# Mutational analysis of a minibinder against coproporphyrinogen oxidase

Coproporphyrinogen oxidase target sequence: MVGRRFEAMGVSLVMHPKNPYVPTSHANVRFFIAEKEGEDPIWWFGGGFDLTPFYPFVEDGQHWHQTAKQLCAPFGAEIYNEHKAWCDRYFYLPHRNETRGIGGLFFDDLNEWPFEQCFAYMQAVGEGYTQAYVPIVEKRKNTPFTERERQFQLYRRGRYVEFNLVLDRGTLFGLQTGGRTESILMSMPPLARWEYAYQPQAGTPEAKLSEFLVPREW

Starting minibinder sequence: DEVEDEDESVRFVGDDEESLFDVFLSLLRRRRGDSFSPIFFLFRSIFLRFAELAKKFAFDDPR

Computed backbone of the complex, before any changes:
């Protein structure tokens, strides 16, 4: 990279609802370009979105993933399956044998199409995120909840933080290269809880979450 | 030759009873040399749209 100039830019959004019936959501879009006089530029896009429910509903996951599939369709019949599978692999905690949430879309190093098409895909991801998330929020935001449900959400937020601090490559890279710590760690929920050896009681709604924290078809 | 970082990050974190969501939103730019790609304004547009959504949900704003 000696004698190269570069630009990297990105937008990140994380929403941590207070209501345990409303899922946490995350969206990100990124762009990188580097160039040296006399050479073609090197560039790529990355991004995606993912959803982390605590009290999952099958219809919410179906809406989330159907919206993702629809936004991908103009870019190729295989694109949703590829970027969904990538999302499932990336947001995985091997030591817990579970995914961080129910996935969505993840892509990186995207430069295989003309620049304008890659950019249009990034725009579709940003617009699609809103279309995927808003109906779920509107449907769940007034669901009554108890302290028990809030405490379970806070416990699951601990696993969200665990992925971000232990496994997320963007976080690790940012800290290793001297990036601004407050910005790198801002996606953390303001409250989370840890409990030694916790397991939800069998037969409760809380015990059902693990069935959703695997790669699955929607 | 120096790497420059630009960070426009916003938190929408209200009091426990006023905010329905805790939201983190950031726009980051890192570069070496003068700015030379034209698309940063489009990233800023995405950032602004997400900011509007965040305000709607954090404060139950109908906008």
């Amino acid at each position: 990279m000696v004698g190269r100039r570069f630009e990297a830019m990105g937008v990140s959004l994380v929403m941590h609802p207070k209501n345990p019936y409303v899922p946490t959501s995350h969206a990100n879009v990124r762009f990188f370009i580097a160039e040296k006089e006399g050479e073609d530029p090197i560039w790529w896009f990355g991004g995606g979105f993912d959803l982390t429910p605590f009290y999952p509903f099958v219809e919410d996951g179906q809406h989330w993933h159907q919206t993702a599939k629809q936004l991908c369709a103009p870019f190729g019949a295989e694109i949703y399956n590829e970027h969904k599978a990538w999302c499932d692999r990336y947001f995985y905690l091997p030591h817990r044998n579970e995914t961080r949430g129910i996935g969505g879309l993840f892509f990186d190093d995207l430069n295989e199409w003309p620049f304008e098409q890659c950019f249009a895909y990034m725009q579709a991801v940003g617009e699609g995120y809103t279309q995927a998330y808003v109906p779920i929020v509107e449907k769940r935001k007034n669901t009554p909840f108890t302290e028990r449900e809030r405490q379970f959400q806070l416990y699951r937020r601990g696993r969200y933080v665990e992925f971000n601090l232990v496994l997320d490559r963007g976080t690790l890279f940012g800290l290793q290269t001297g990036g601004r710590t407050e910005s790198i760690l801002m996606s953390m929920p303001p409250l989370a809880r840890w409990e030694y050896a916790y397991q939800p009681q069998a037969g409760t709604p809380e015990a059902k979450l693990s069935e959703f924290l695997v790669p699955r078809e929607w | 030759d120096e790497v420059e970082d630009e960070d426009e990050s916003v938190r929408f974190v209200g009091d426990d009873e006023e905010s329905l969501f805790d939201v983190f939103l950031s726009l980051l730019r890192r570069r070496r040399g003068d700015s030379f790609s034209p698309i940063f304004f489009l990233f800023r547009s995405i950032f602004l749209r997400f900011a509007e959504l965040a305000k709607k949900f954090a404060f139950d704003d109908p906008r």

All structures and changes in binding were computed, not measured.

## The central helix and the paired strand

The first variant, I46N+F47E, was predicted to bind far more weakly than the starting design. Binder I46 and F47 had both rested against target V11, and I46 also reached target V29. The variant could not be placed reliably, so its contacts were unknown. Burying an amide and a carboxylate against these valines was probably costly, although the two effects could not be separated.

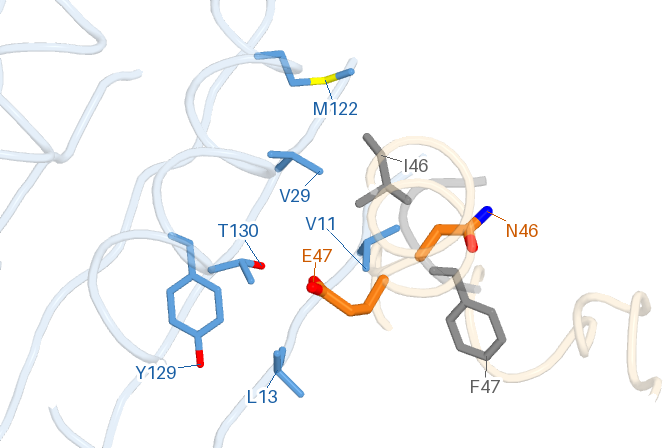
I46N+F47E laid onto the earlier pose near target V11 and V29, with old side chains in gray, new ones in orange and target residues in blue. Throughout, dashed lines are the polar contacts of just the one model drawn; the text counts only contacts that most of the models share.

Predicted affinity was higher for F24R+L42W, which became the parent sequence. In the helix, L42 had touched only target F119, whereas W42 also reached target V29, M122 and Q123 and hydrogen-bonded to E127. The binder strand slipped in register, so that the backbone of residue 24 paired with target S12 instead of V14, while its packing moved from target M186 and S187 to S183 and M186. The larger indole plausibly filled its site better, but neither mutation was tested alone.

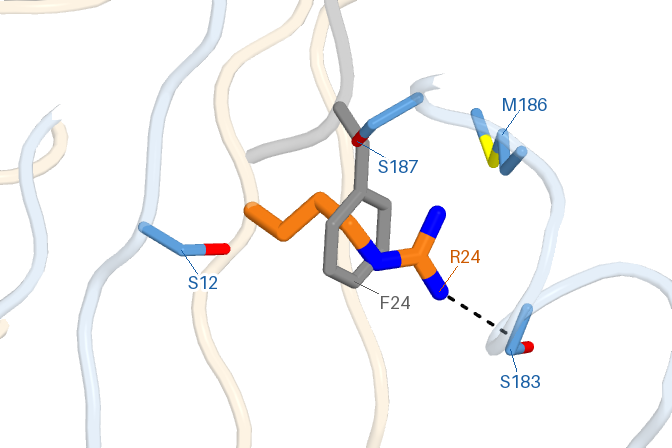
F24R near target S12, S183, M186 and S187, with the old binder laid onto the new pose.

S35P+F50L left predicted affinity about the same and was not retained. Binder loop residue 35 went from no stable contact to grazing target E7. In a shifted pose, helix residue L50 kept target L13 and Y129 but lost V11 and G126, suggesting that a smaller hydrophobic side chain could suffice.

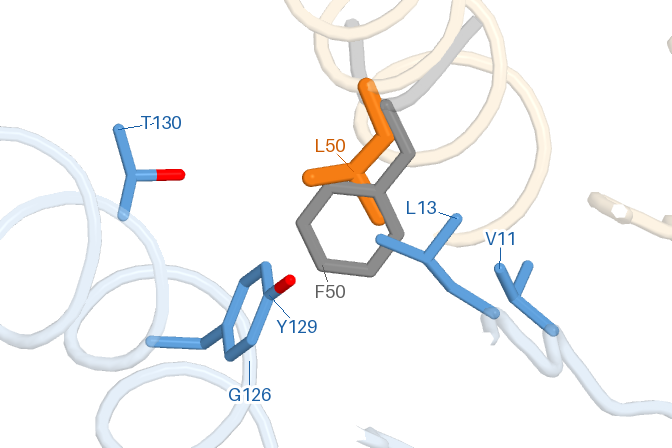
F50L among target V11, L13, G126 and Y129.

## The amino terminus and the ends of the paired strand

D1E+L20S also matched the parent sequence in predicted binding and was set aside. Binder residue 1 had no lasting contact in either form. S20 lost the leucine's packing against target H16 but kept the backbone hydrogen bond to it and the contact with target P190. Backbone pairing needs no particular side chain, which may explain the tolerance.

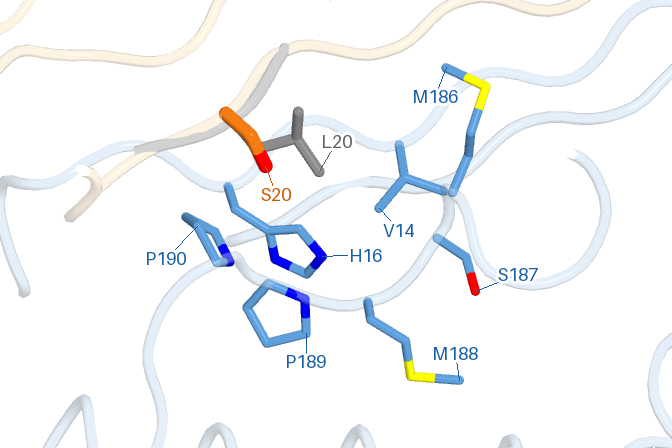
L20S beside target V14, H16 and P190.

D5G+F21D was a poorer predicted binder and was discarded. Glycine removed a salt bridge from the binder's first strand to target R180. Binder F21 had lain against target M15 and P17; in a shifted pose, D21 left them for H16, K18 and P190 and formed salt bridges with target R150 and R157. These ion pairs apparently did not repay the combined losses.

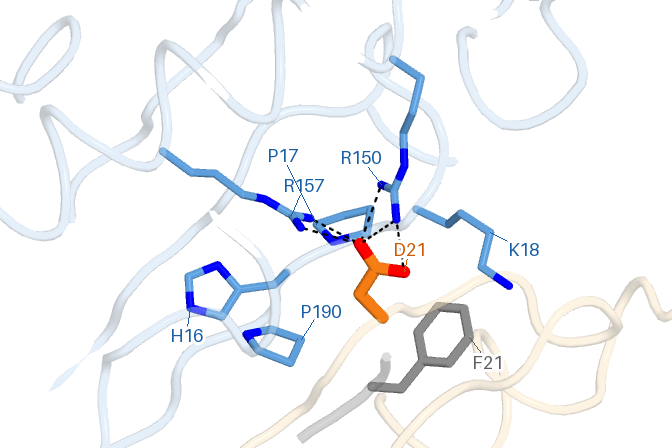
F21D near target H16, P17, R150 and R157, with the old binder superimposed on the new pose.

With R31L+D61L, predicted affinity was essentially unchanged, and the parent sequence stood. Binder loop residue 31 gave up its salt bridge with target E7 and only brushed R5. At the helix end, residue 61 exchanged a hydrogen bond to the target K18 backbone for packing against V137 and K141. The gains and losses may have balanced.

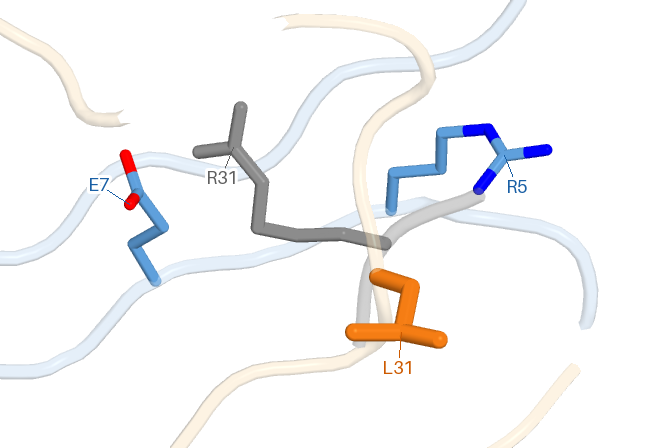
R31L beside target R5 and E7.

E18L+L20M was predicted to bind more tightly and became the new parent sequence. Binder loop residue 18 lost its salt bridges with target K18 and R150 but still lay against both and against L191. M20 preserved the contacts with target H16 and P190 and added V14. The flexible methionine may have fitted more closely, and leucine may have suited the aliphatic stems of the basic residues, but their contributions were not isolated.

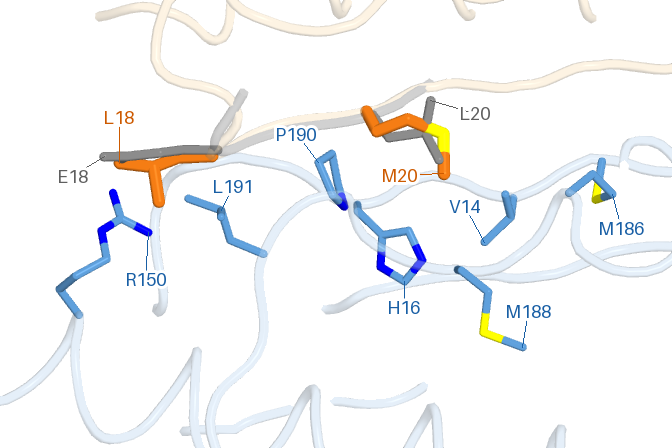
E18L+L20M among target V14, H16, R150, P190 and L191.

## The strand contacts and the start of the helix

Predicted affinity was lower for R29I+I39V, which was dropped. Binder strand residue 29 traded a salt bridge with target E7 for packing against M9, while V39 touched target F31, F115 and F119 just as isoleucine had. The pose shifted and contacts along the binder's first strand rearranged, leaving no single clear cause.

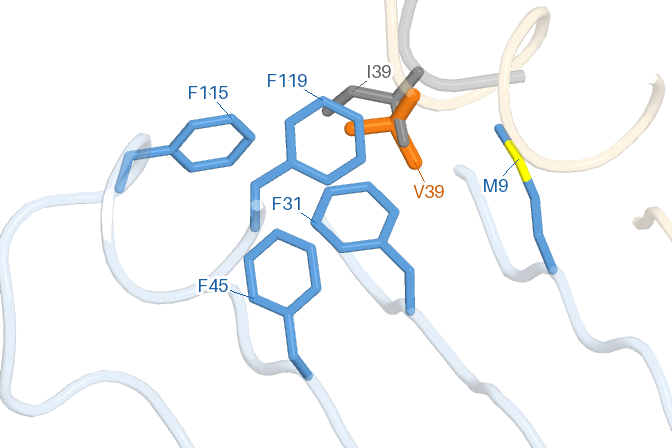
I39V facing target F31, F115 and F119.

R30D+S35P made no appreciable difference to predicted binding and was not kept. Despite the charge reversal, binder residue 30 retained its backbone pairing with target F6 and added contacts with R5, while residue 35 stayed unengaged. Position 30 therefore seemed to contribute mainly through its backbone.

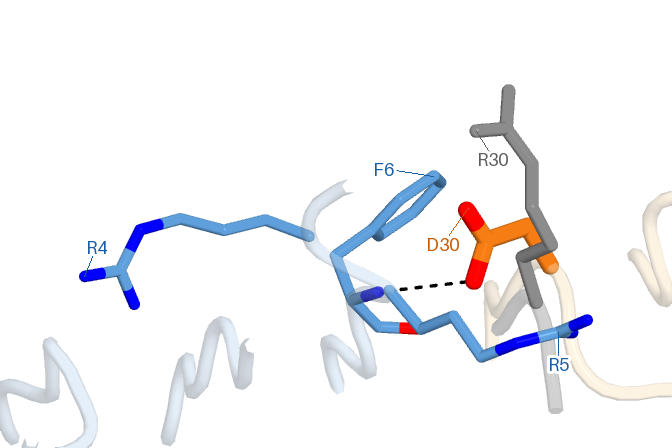
R30D alongside target R4, R5 and F6.

D7H+F21Y was predicted to bind about as tightly as the parent sequence, which remained in place. In the binder's first strand, H7 hydrogen-bonded to target R180 instead of S183. Y21 reproduced the phenylalanine's packing against target M15, H16 and P17, consistent with either aromatic ring suiting this site.

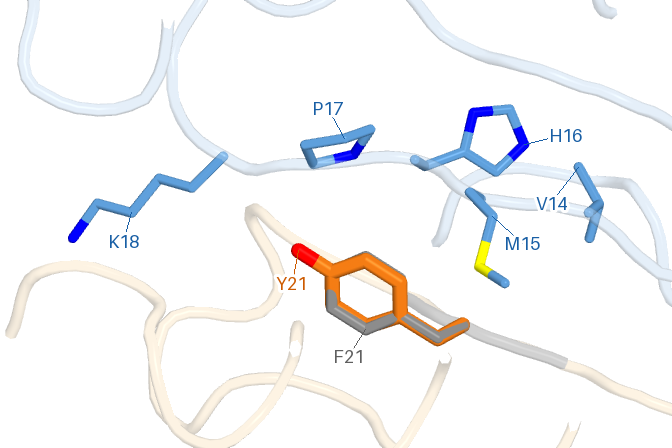
F21Y against target M15, H16 and P17.

Predicted affinity held steady for L27V+F36R, and neither mutation was adopted. The shorter V27 reduced the strand's packing against target M9 to a glancing contact, and binder loop residue 36 engaged the target in neither form. The salt bridge from binder R29 to target E7 also disappeared, suggesting that it was dispensable.

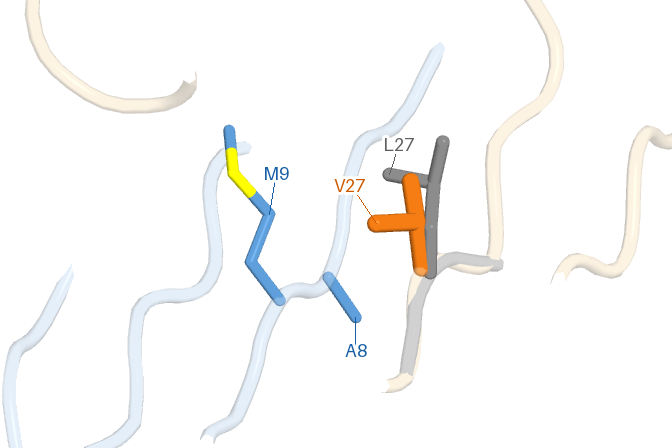
L27V next to target A8 and M9.

R30D+I39E was a comparable predicted binder and did not replace the parent sequence. D30 again preserved the pairing with target F6, and E39 kept the isoleucine's contacts with target F31, F115 and F119. The contacts did not explain why a charge was tolerated beside these rings; perhaps the glutamate's methylene groups packed while its carboxylate stayed solvated.

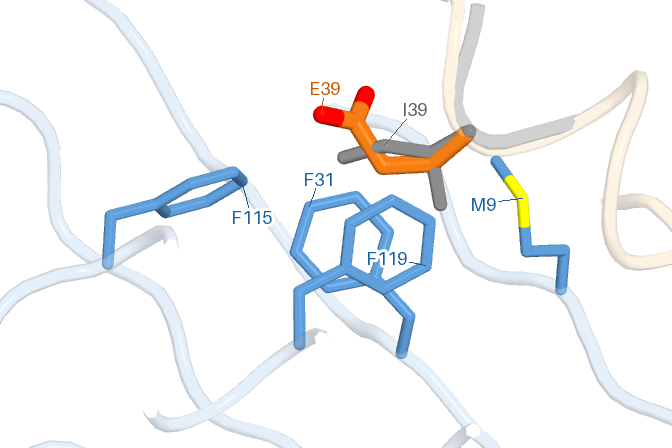
I39E near target M9, F31, F115 and F119.

## The helix ends and the region around the interstrand loop

R29K+F57R had far lower predicted affinity and was rejected. K29 conserved the salt bridge with target E7. Late in the helix, R57 still touched target M15 and V137 but lost the phenylalanine's contact with Y133, forming a salt bridge with target E138 while approaching the like charge of K141. A charge in this hydrophobic site was the likelier cause, though it was not tested alone.

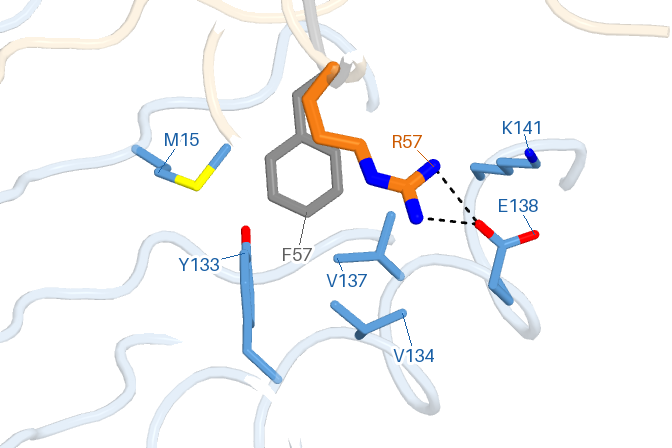
F57R among target M15, Y133, V137, E138 and K141.

G14D+E17G was neutral for predicted binding and was not carried forward. In the binder loop, previously unengaged residue 14 now grazed target K18, and G17 kept only a trace of the glutamate's packing against target L191. These side chains appeared to contribute little.

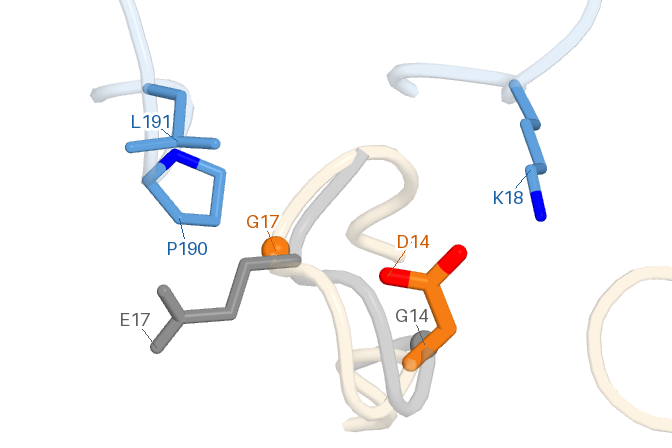
G14D+E17G near target K18, P190 and L191.

F21L+F40N was a much poorer predicted binder than the parent sequence. As the pose shifted, binder residue 21 lost target M15 and H16 and kept only P17. Helix residue N40 still touched target M9, but offered a polar amide in place of an aromatic ring. Either loss of hydrophobic surface could have been responsible.

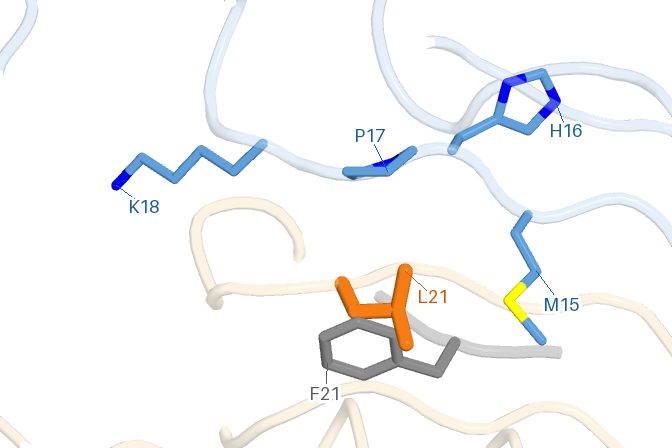
F21L near target M15, H16 and P17, with the old binder laid onto the new pose.

## The complete interface

The best design carried E18L+L20M+F24R+L42W and was predicted to bind more tightly than the starting design, with a confidently modelled interface.

Final sequence: DEVEDEDESVRFVGDDELSMFDVRLSLLRRRRGDSFSPIFFWFRSIFLRFAELAKKFAFDDPR

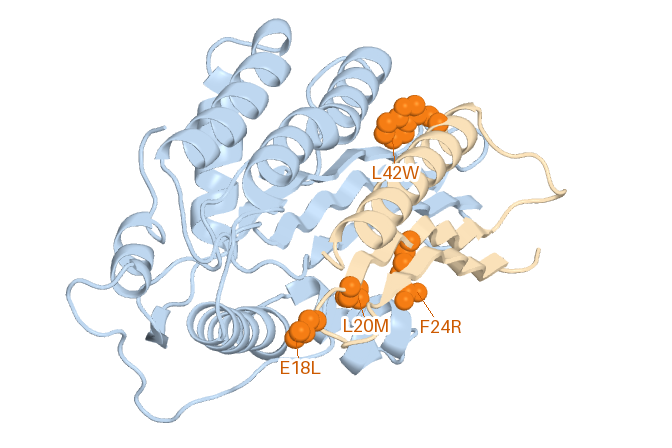
The final complex, with the target in pale blue, the binder in pale orange and side chains that differ from the start as orange spheres.

The predictions favored a binder whose strand, from residue 20 to 30, paired with the target backbone from H16 to F6, and whose helix covered the adjoining hydrophobic surface. Along that helix, they favored nonpolar side chains at 46 and 47 against target V11 and phenylalanine at 57 against target M15, Y133 and V137. Binder F43 was extensively packed but never varied. The favored sequences also kept an aromatic residue at binder position 21 and phenylalanine at 40. Predicted gains came from tryptophan at 42 together with arginine at 24, and from leucine at 18 together with methionine at 20. Because mutations came in pairs, these preferences for individual positions remained inferences.

Binder positions 1, 14, 17, 30, 31, 35 and 36 tolerated the substitutions tried, while 50 accepted leucine and 39 accepted glutamate. The predictions disfavored variants that put polar or charged residues at 21, 40, 46 and 47, or 57, even where new salt bridges formed.